# Exploring a minibinder for the tryptophan synthase alpha chain

The target is the tryptophan synthase alpha chain from Bacillales.

Target sequence: MNRIEQTFSILQSNNKKAFIPYILAGDGGLNSLVDRLSILERFGASAIEVGVPFSDPVADGPTIQQAGLRALQNGTTLKGIIAELEKAREIISIPILLMTYLNPIYSYGIDKFVHDIRSAGVDGCIIPDLPIEEEEIITPQLEEAQIELIRLVTLTTPLERVKTISSKGRGFLYTVTVKGITGVRNEYDAKLQQFLKTVKEISPIPVMAGFGISTKEQMAELTEYCDGVIVGSKIVDLFAQNGLSEMEELMSSFKQETKLV

Starting minibinder: MTRFERVYKIAKKRFKEVLKEYYDEDNYEELLDLFESPEFQEELRRLFERYVGDFDGEDAGKILRKIVDELVTQLAFNANR

A model of the two together, with the target as the first chain:
């Protein structure tokens, strides 16, 4: 059984919500990756999204752009990341999700990439520039390797397309949204809540909110309407500032005692 | 290469050009409105006709919408992590 399904099954049985932090591999040096994954597991992460640095960071926010620049300056490669993830699997048991764009996968070779991430103990992939219409370039290999392809929807995705994407989905459905408009904060919050309610009703798999979350209060509010949260820039910033006490407090309500073995 | 794959590649290139010229953290909602506007979608339609040739099939509008939905989702993912 894939670790992602095991994790959500345990969370559901305990009436708990998931917390999935994001880190960029090689930020702080590739030699810190295993330690950072271990810290996140200890603090209560349900799974970890590990990003592959990429040299074309169009539309990334400043936090993720700077992390990417630091990782590239450290000489981080996809091959090096996979080797460190293999080491990490010796000491951590929660799911690992690898986030990368298509071009690094093509450069590595699709069959080789899937084989090597399977051997390293990766449980899922997030490939944000792979549309559902084109996913057959890799889905046979991912399915054979029992690696989940995590799919995305957003606030403006037509409902029929949400149904199509979520019905093919495994692992969890990654929901994203745009920044709110200035001024009418309560109206924007109501739209987000209704979006999550609607998607949760449609989706046969857990629904995760990746909404630029930075506070405990935001997480508590959003998890009323979904199965968990994905937190990127805040975690990246906290590692950069050596803010481990703040990170532990941010994550404290998600910690659970059940081990995955 | 499939018809969807060809038009998606053209649209993605144009999408990146617009981002490269206009993207600012504070104008994300304006860019979303632009990408979903009838004017931008008509520009994509003309590009598809020019480079793919016979894009005027019965499902052209559906294909265009799917492409815009995917590109907007990618923008939201990148901007709000």
């Amino acid at each position: 059984m894939n670790r992602i399904e095991q994790t959500f099954s345990i969370l559901q049985s305990n009436n708990k919500k998931a917390f999935i932090p994001y880190i960029l591999a090689g930020d702080g040096g590739l030699n810190s990756l295993v330690d950072r994954l271990s810290i996140l597991e200890r603090f209560g992460a349900s799974a970890i999204e590990v990003g592959v640095p990429f040299s074309d960071p169009v539309a990334d926010g400043p936090t993720i752009q700077q992390a990417g620049l630091r990782a590239l300056q450290n000489g981080t490669t996809l091959k090096g990341i996979i080797a460190e993830l293999e080491k990490a699997r010796e000491i951590i048991s929660i799911p690992i999700l690898l986030m990368t764009y298509l071009n690094p996968i093509y450069s590595y070779g699709i069959d080789k990439f899937v084989h090597d991430i399977r051997s390293a103990g990766v449980d899922g992939c997030i490939i944000p520039d792979l549309p559902i219409e084109e996913e057959e370039i890799i889905t046979p290999q991912l399915e054979e390797a029992q690696i989940e392809l995590i799919r995305l929807v957003t606030l403006t995705t037509p409902l029929e397309r949400v149904k199509t994407i979520s019905s093919k989905g495994r692992g969890f459905l990654y929901t994203v949204t745009v920044k709110g408009i200035t001024g009418v904060r309560n109206e924007y919050d109501a739209k987000l809540q209704q979006f999550l309610k609607t998607v949760k009703e449609i989706s046969p798999i857990p629904v995760m909110a990746g909404f630029g979350i930075s506070t405990k209060e935001q997480m508590a509010e959003l998890t009323e309407y979904c199965d968990g949260v994905i937190v990127g820039s805040k975690i990246v910033d906290l590692f950069a500032q050596n803010g481990l006490s703040e990170m532990e407090e941010l994550m404290s309500s998600f910690k659970q005692e059940t081990k995955l073995v | 290469m499939t018809r969807f794959e060809r038009v998606y590649k053209i649209a993605k290139k144009r999408f990146k050009e617009v981002l490269k010229e206009y993207y600012d953290e504070d104008n994300y909602e304006e860019l979303l409105d632009l990408f979903e506007s009838p004017e931008f979608q008509e520009e994509l339609r003309r590009l598809f006709e020019r480079y793919v040739g016979d894009f005027d099939g019965e499902d052209a509008g559906k294909i265009l919408r799917k492409i815009v939905d995917e590109l907007v989702t990618q923008l939201a993912f990148n901007a709000n992590r």

All structures and binding effects described here are computed predictions, and only experiments could confirm them.

## 1. D26V and N80G

The calculation disfavors D26V with N80G. Binder Asn80, in helix 4, hydrogen-bonds to the backbone of target Thr177 and Gly212. Glycine keeps the Gly212 bond, which needs no side chain, but loses the one to Thr177. Loop position 26 makes no lasting contact either way, so the missing amide is the likelier cause.

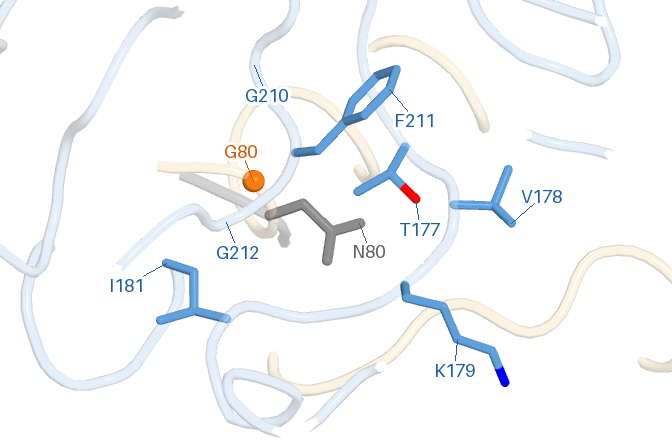
N80G near target Thr177 and Gly212, with the old side chain gray, the new one orange and target residues blue. In every panel, a dashed line is a polar contact in that particular model; the text follows the consensus of the predictions, so the two can differ.

## 2. Y23D, E25D and F77T

Together, Y23D, E25D and F77T are strongly disfavored, leaving no reliable binding pose. In the baseline, binder Phe77 sits among target Met99, Ile126, Pro128, Leu152, Tyr174 and Val176, a largely hydrophobic pocket that threonine is probably too small to fill. However, the loop replacements may also disturb binder Tyr23's hold on target Ala59 and binder Glu25's contact with target Pro62.

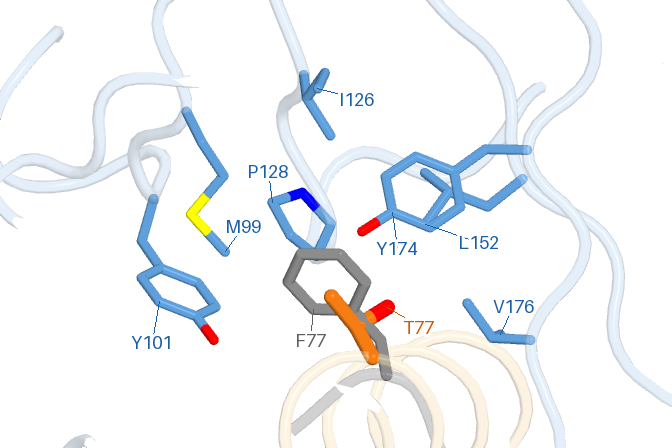
F77T among target Met99, Pro128, Leu152 and Tyr174.

## 3. F4Y, E29K and F77L

The variant with F4Y, E29K and F77L is also heavily disfavored, and its placement is uncertain. Baseline Phe4 rests against target Pro131, Glu133 and Glu134, while binder Glu29 only grazes target Lys179. Leucine at 77 stays hydrophobic, so the pocket may need an aromatic ring's size and shape, though the accompanying replacements could contribute.

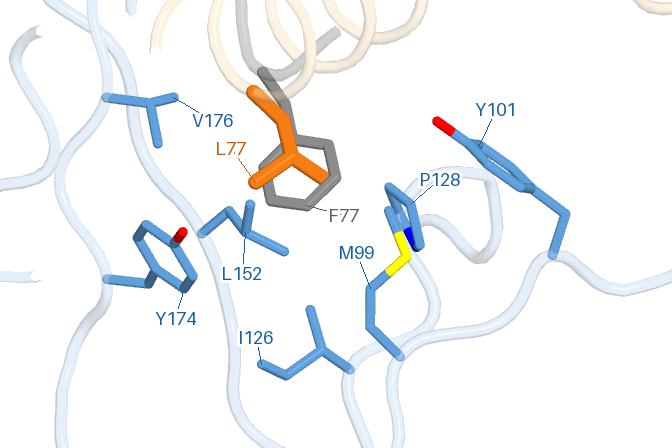
F77L among target Met99, Ile126, Leu152 and Val176.

## 4. K66E and N80Q

Pairing K66E with N80Q is disfavored. The longer Gln80 finds hydrogen bonds to target Tyr174 and the backbone of Gly210 and Phe211, but gives up those to Thr177 and Gly212. Also in helix 4, binder Glu66 keeps its contact with target Arg161 while bringing negative charge close to target Glu133. Either the repulsion or the rearranged bonds could be responsible.

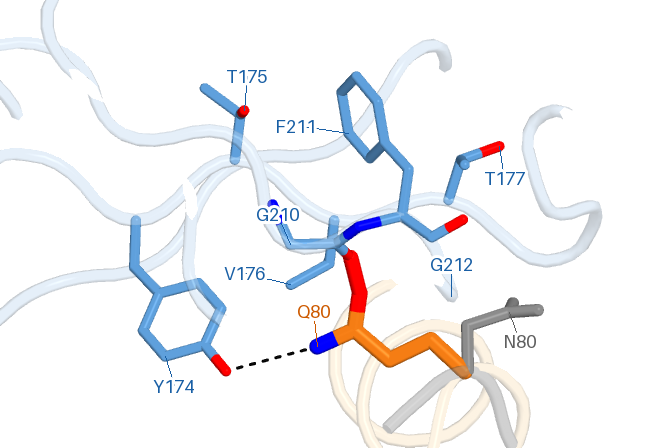
N80Q beside target Tyr174, Thr177, Gly210 and Phe211.

## 5. F4W, E5K and E36F

F4W, E5K and E36F leave the prediction essentially unchanged. In helix 1, Trp4 covers the same target residues as phenylalanine. Lys5 removes a like-charge pairing with target Glu134, but also the packing and hydrogen bond there. Binder Phe36 touches target Thr156 without glutamate's hydrogen bond. Gains and losses may cancel, and the baseline stays.

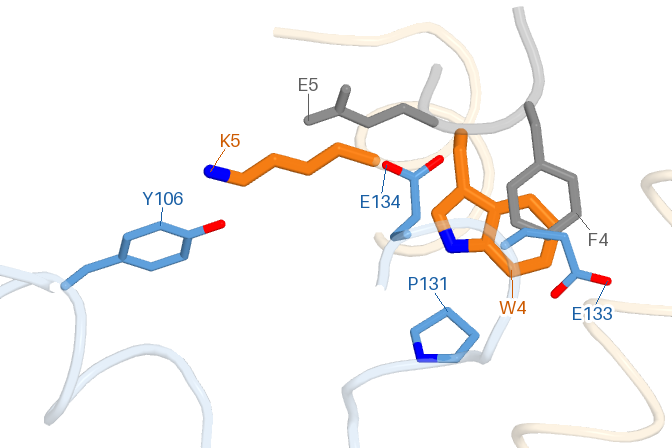
F4W and E5K near target Tyr106, Pro131, Glu133 and Glu134.

## 6. D69E and N78R

The calculation strongly disfavors D69E with N78R and finds no convincing pose. Baseline Asp69 lies against target Pro158 and Arg161, while binder Asn78 touches target Ala59 and hydrogen-bonds to Tyr101. Both replacements lengthen side chains on helix 4. Crowding by the bulky arginine is plausible, but untested on its own.

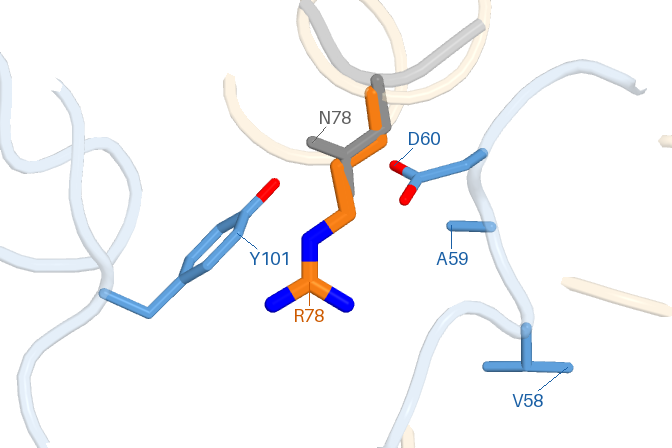
N78R near target Val58, Ala59, Asp60 and Tyr101.

## 7. A60D and F77Y

A60D with F77Y is favored and becomes the baseline. Tyr77 retains most of phenylalanine's pocket contacts, and its hydroxyl adds a hydrogen bond to target Glu49. Satisfying a polar group in an otherwise greasy pocket probably helps, especially as binder position 60 stays off the interface. Elsewhere, binder Tyr8 gains a hydrogen bond to the backbone of target Asp129.

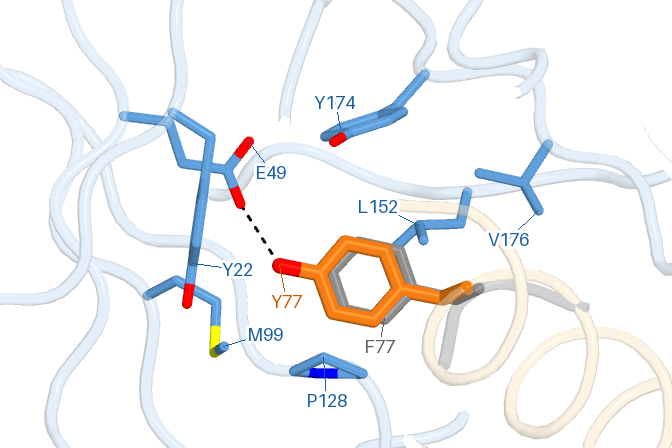
F77Y with target Glu49, Met99, Leu152 and Tyr174.

## 8. K16R and Y28W

With K16R and Y28W, the calculation shows no clear preference, so neither is kept. Binder Arg16 preserves lysine's salt bridge to target Asp56. In helix 2, Trp28 still leans on target Val178 but loses tyrosine's hydrogen bond to the Ala59 backbone, apparently at little net cost.

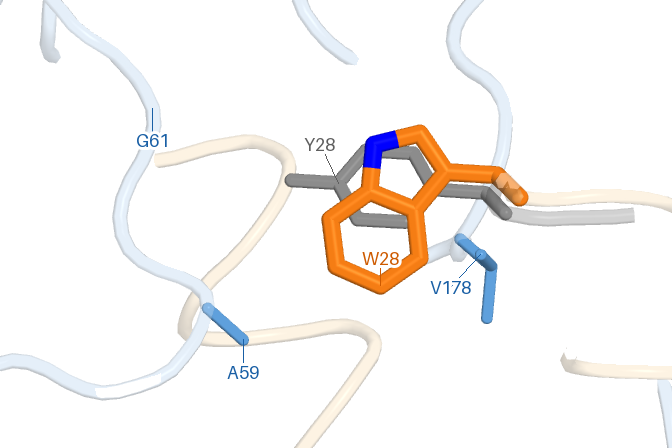
Y28W beside target Ala59, Gly61 and Val178.

## 9. E39A, D54K and R65E

The combination of E39A, D54K and R65E is favored, and all are carried forward. These positions, in helix 3, a loop and helix 4, have no persistent target contacts before or after. Binder Asp69 gains a hydrogen bond to target Thr157, and binder Lys20 now touches target Val58. The effect may be indirect, since the replaced residues' contacts cannot explain it.

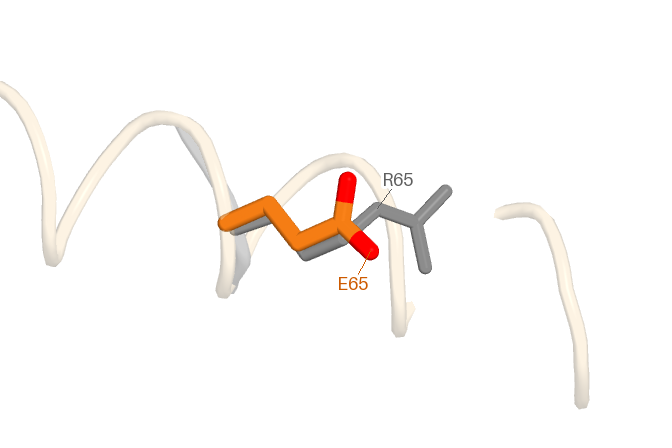
R65E, with no target residue close enough to be drawn.

## 10. L75M and R81M

L75M plus R81M is disfavored. The binder's terminal Arg81 forms a salt bridge with target Asp60 and hydrogen bonds with target Tyr22 and Ser233. Methionine, with no charge or side-chain donor, retains only packing against Tyr22. Binder position 75 merely brushes the target in either form, so losing the arginine's network probably matters more.

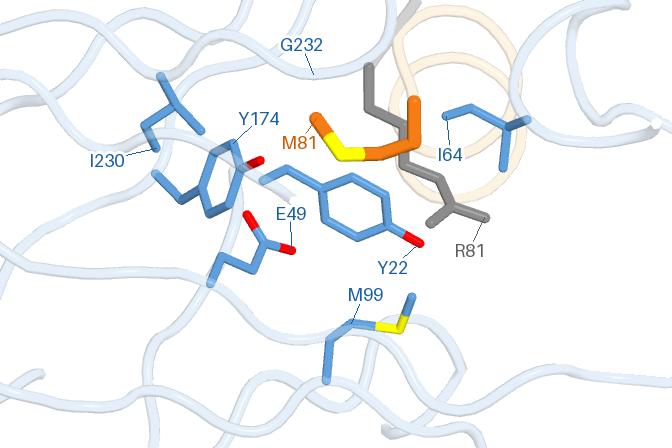
R81M near target Tyr22, Ile64 and Gly232.

## 11. E36P and K66T

Introducing E36P and K66T is disfavored by a wide margin. Binder Pro36 loses the hydrogen bond to target Thr156, while binder Thr66 still touches target Arg161 and adds Glu133. That bond also disappeared in variant 5 without a net penalty, so a likelier explanation is that proline distorts helix 2, perhaps compounded by threonine's modest helix propensity.

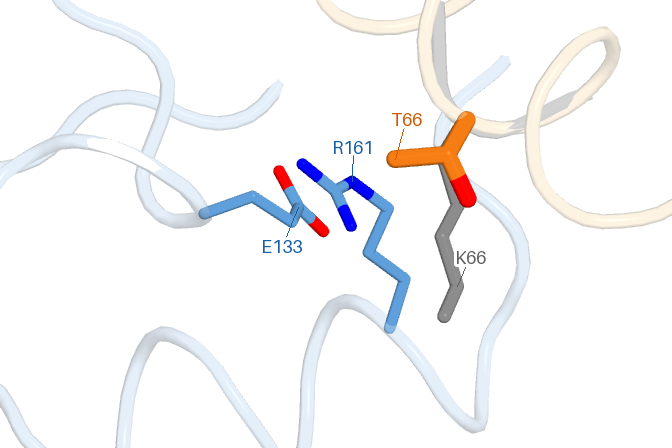
K66T beside target Glu133 and Arg161.

## 12. Y23E, D69G and Q74V

The calculation sharply disfavors Y23E, D69G and Q74V together. Binder Glu23 loses tyrosine's contacts with target Ala59 and the Asp60 backbone. Gly69 surrenders a hydrogen bond to target Thr157 and a salt bridge to Arg161, and may loosen helix 4. Binder Val74 keeps contact with target Asp129 and adds Val58, which seems too little to compensate.

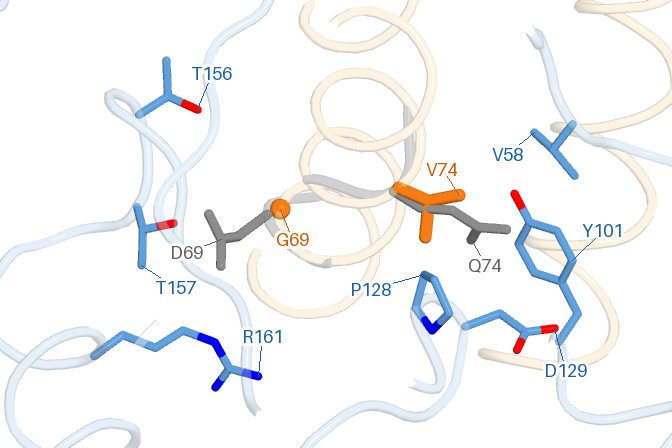
Q74V and D69G with target Val58, Asp129, Thr157 and Arg161.

## 13. L34I and E70H

L34I and E70H are favored, giving a new baseline. Binder Glu70 had a salt bridge to target Arg161 but sat near the negative Glu133. Histidine drops both interactions and lies along target Asp129, Leu130 and Pro131. Broader packing and less repulsion may outweigh the lost bridge. Binder position 34 has no steady target contact, though it could act through the fold.

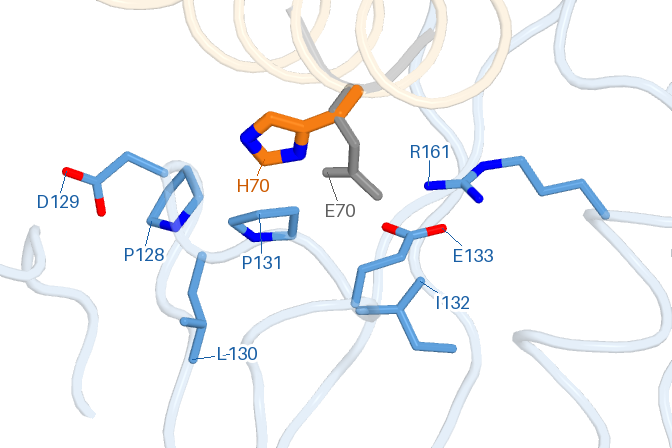
E70H with target Asp129, Leu130, Pro131, Glu133 and Arg161.

## 14. K66A and N78E

K66A with N78E is disfavored by the calculation. The short Ala66 scarcely reaches target Glu133 and Arg161, which lysine rested against. Binder Glu78 keeps the hydrogen bond to target Tyr101 and adds bonds to the Val58 and Ala59 backbone. Reduced packing at 66, or the cost of burying a charge at 78, could offset those additions.

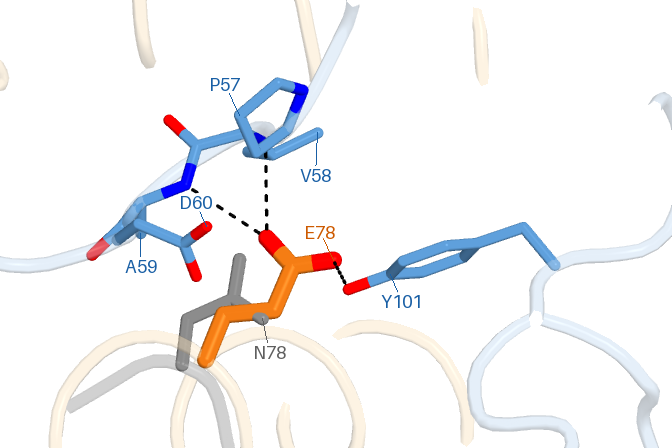
N78E near target Val58, Ala59 and Tyr101.

## 15. R46F and Y51M

R46F with Y51M is strongly disfavored. Neither helix 3 position makes steady target contact in the baseline, yet the pose shifts. Binder Met51 now meets target Pro131 and Glu133, while binder Phe4 loses that patch. The original residues may help maintain the binder's shape.

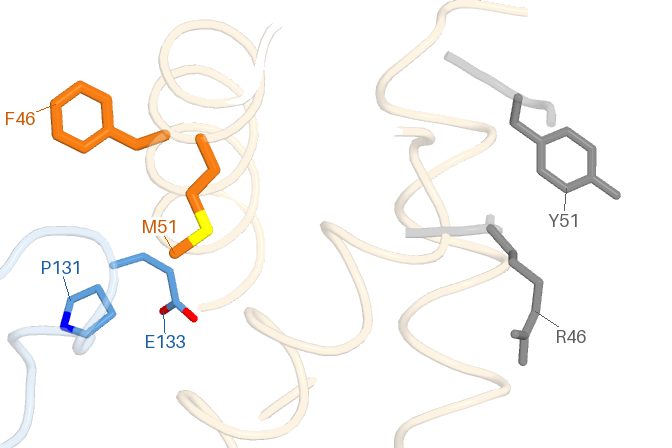
Y51M and R46F with target Pro131 and Glu133, showing the old binder laid onto the new pose.

## The resulting design

The best design overall is variant 13, carrying L34I, E39A, D54K, A60D, R65E, E70H and F77Y. It is strongly favored over the start, with a confidently predicted interface.

Final sequence: MTRFERVYKIAKKRFKEVLKEYYDEDNYEELLDIFESPAFQEELRRLFERYVGKFDGEDDGKILEKIVDHLVTQLAYNANR

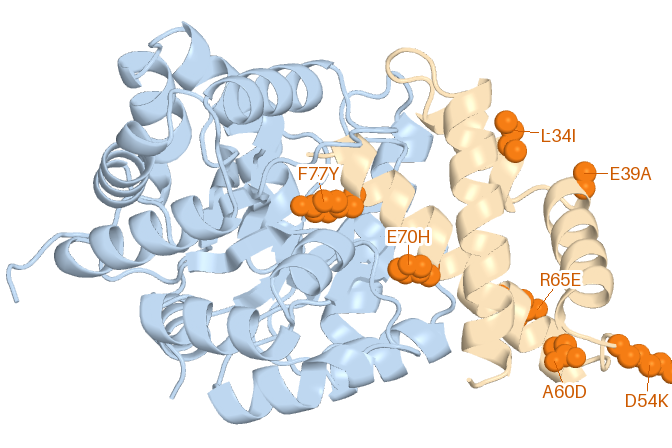
The final complex, with the target pale blue, the binder pale orange and side chains that differ from the start as orange spheres.

## What the predictions favor

Because replacements came in groups, individual preferences remain inferences. Binder helix 4 carries the core of the interface. The predictions favor an aromatic ring at 77, preferably tyrosine reaching target Glu49, and histidine at 70 along target Asp129 to Pro131. They support keeping the binder's short polar Asn78 and Asn80, Asp69 opposite target Arg161, the long Lys66, and Arg81 paired with target Asp60.

Around that core, binder Tyr23 holds the target's Ala59 loop, while positions 4 and 28 appear to accept either aromatic residue tried. The calculations argue against smaller nonaromatic residues at 77, acids at 23, proline at 36, glycine at 69 or 80, and added negative charge near target Glu133. They also favor keeping binder Arg46 and Tyr51, which may support the pose without touching the target.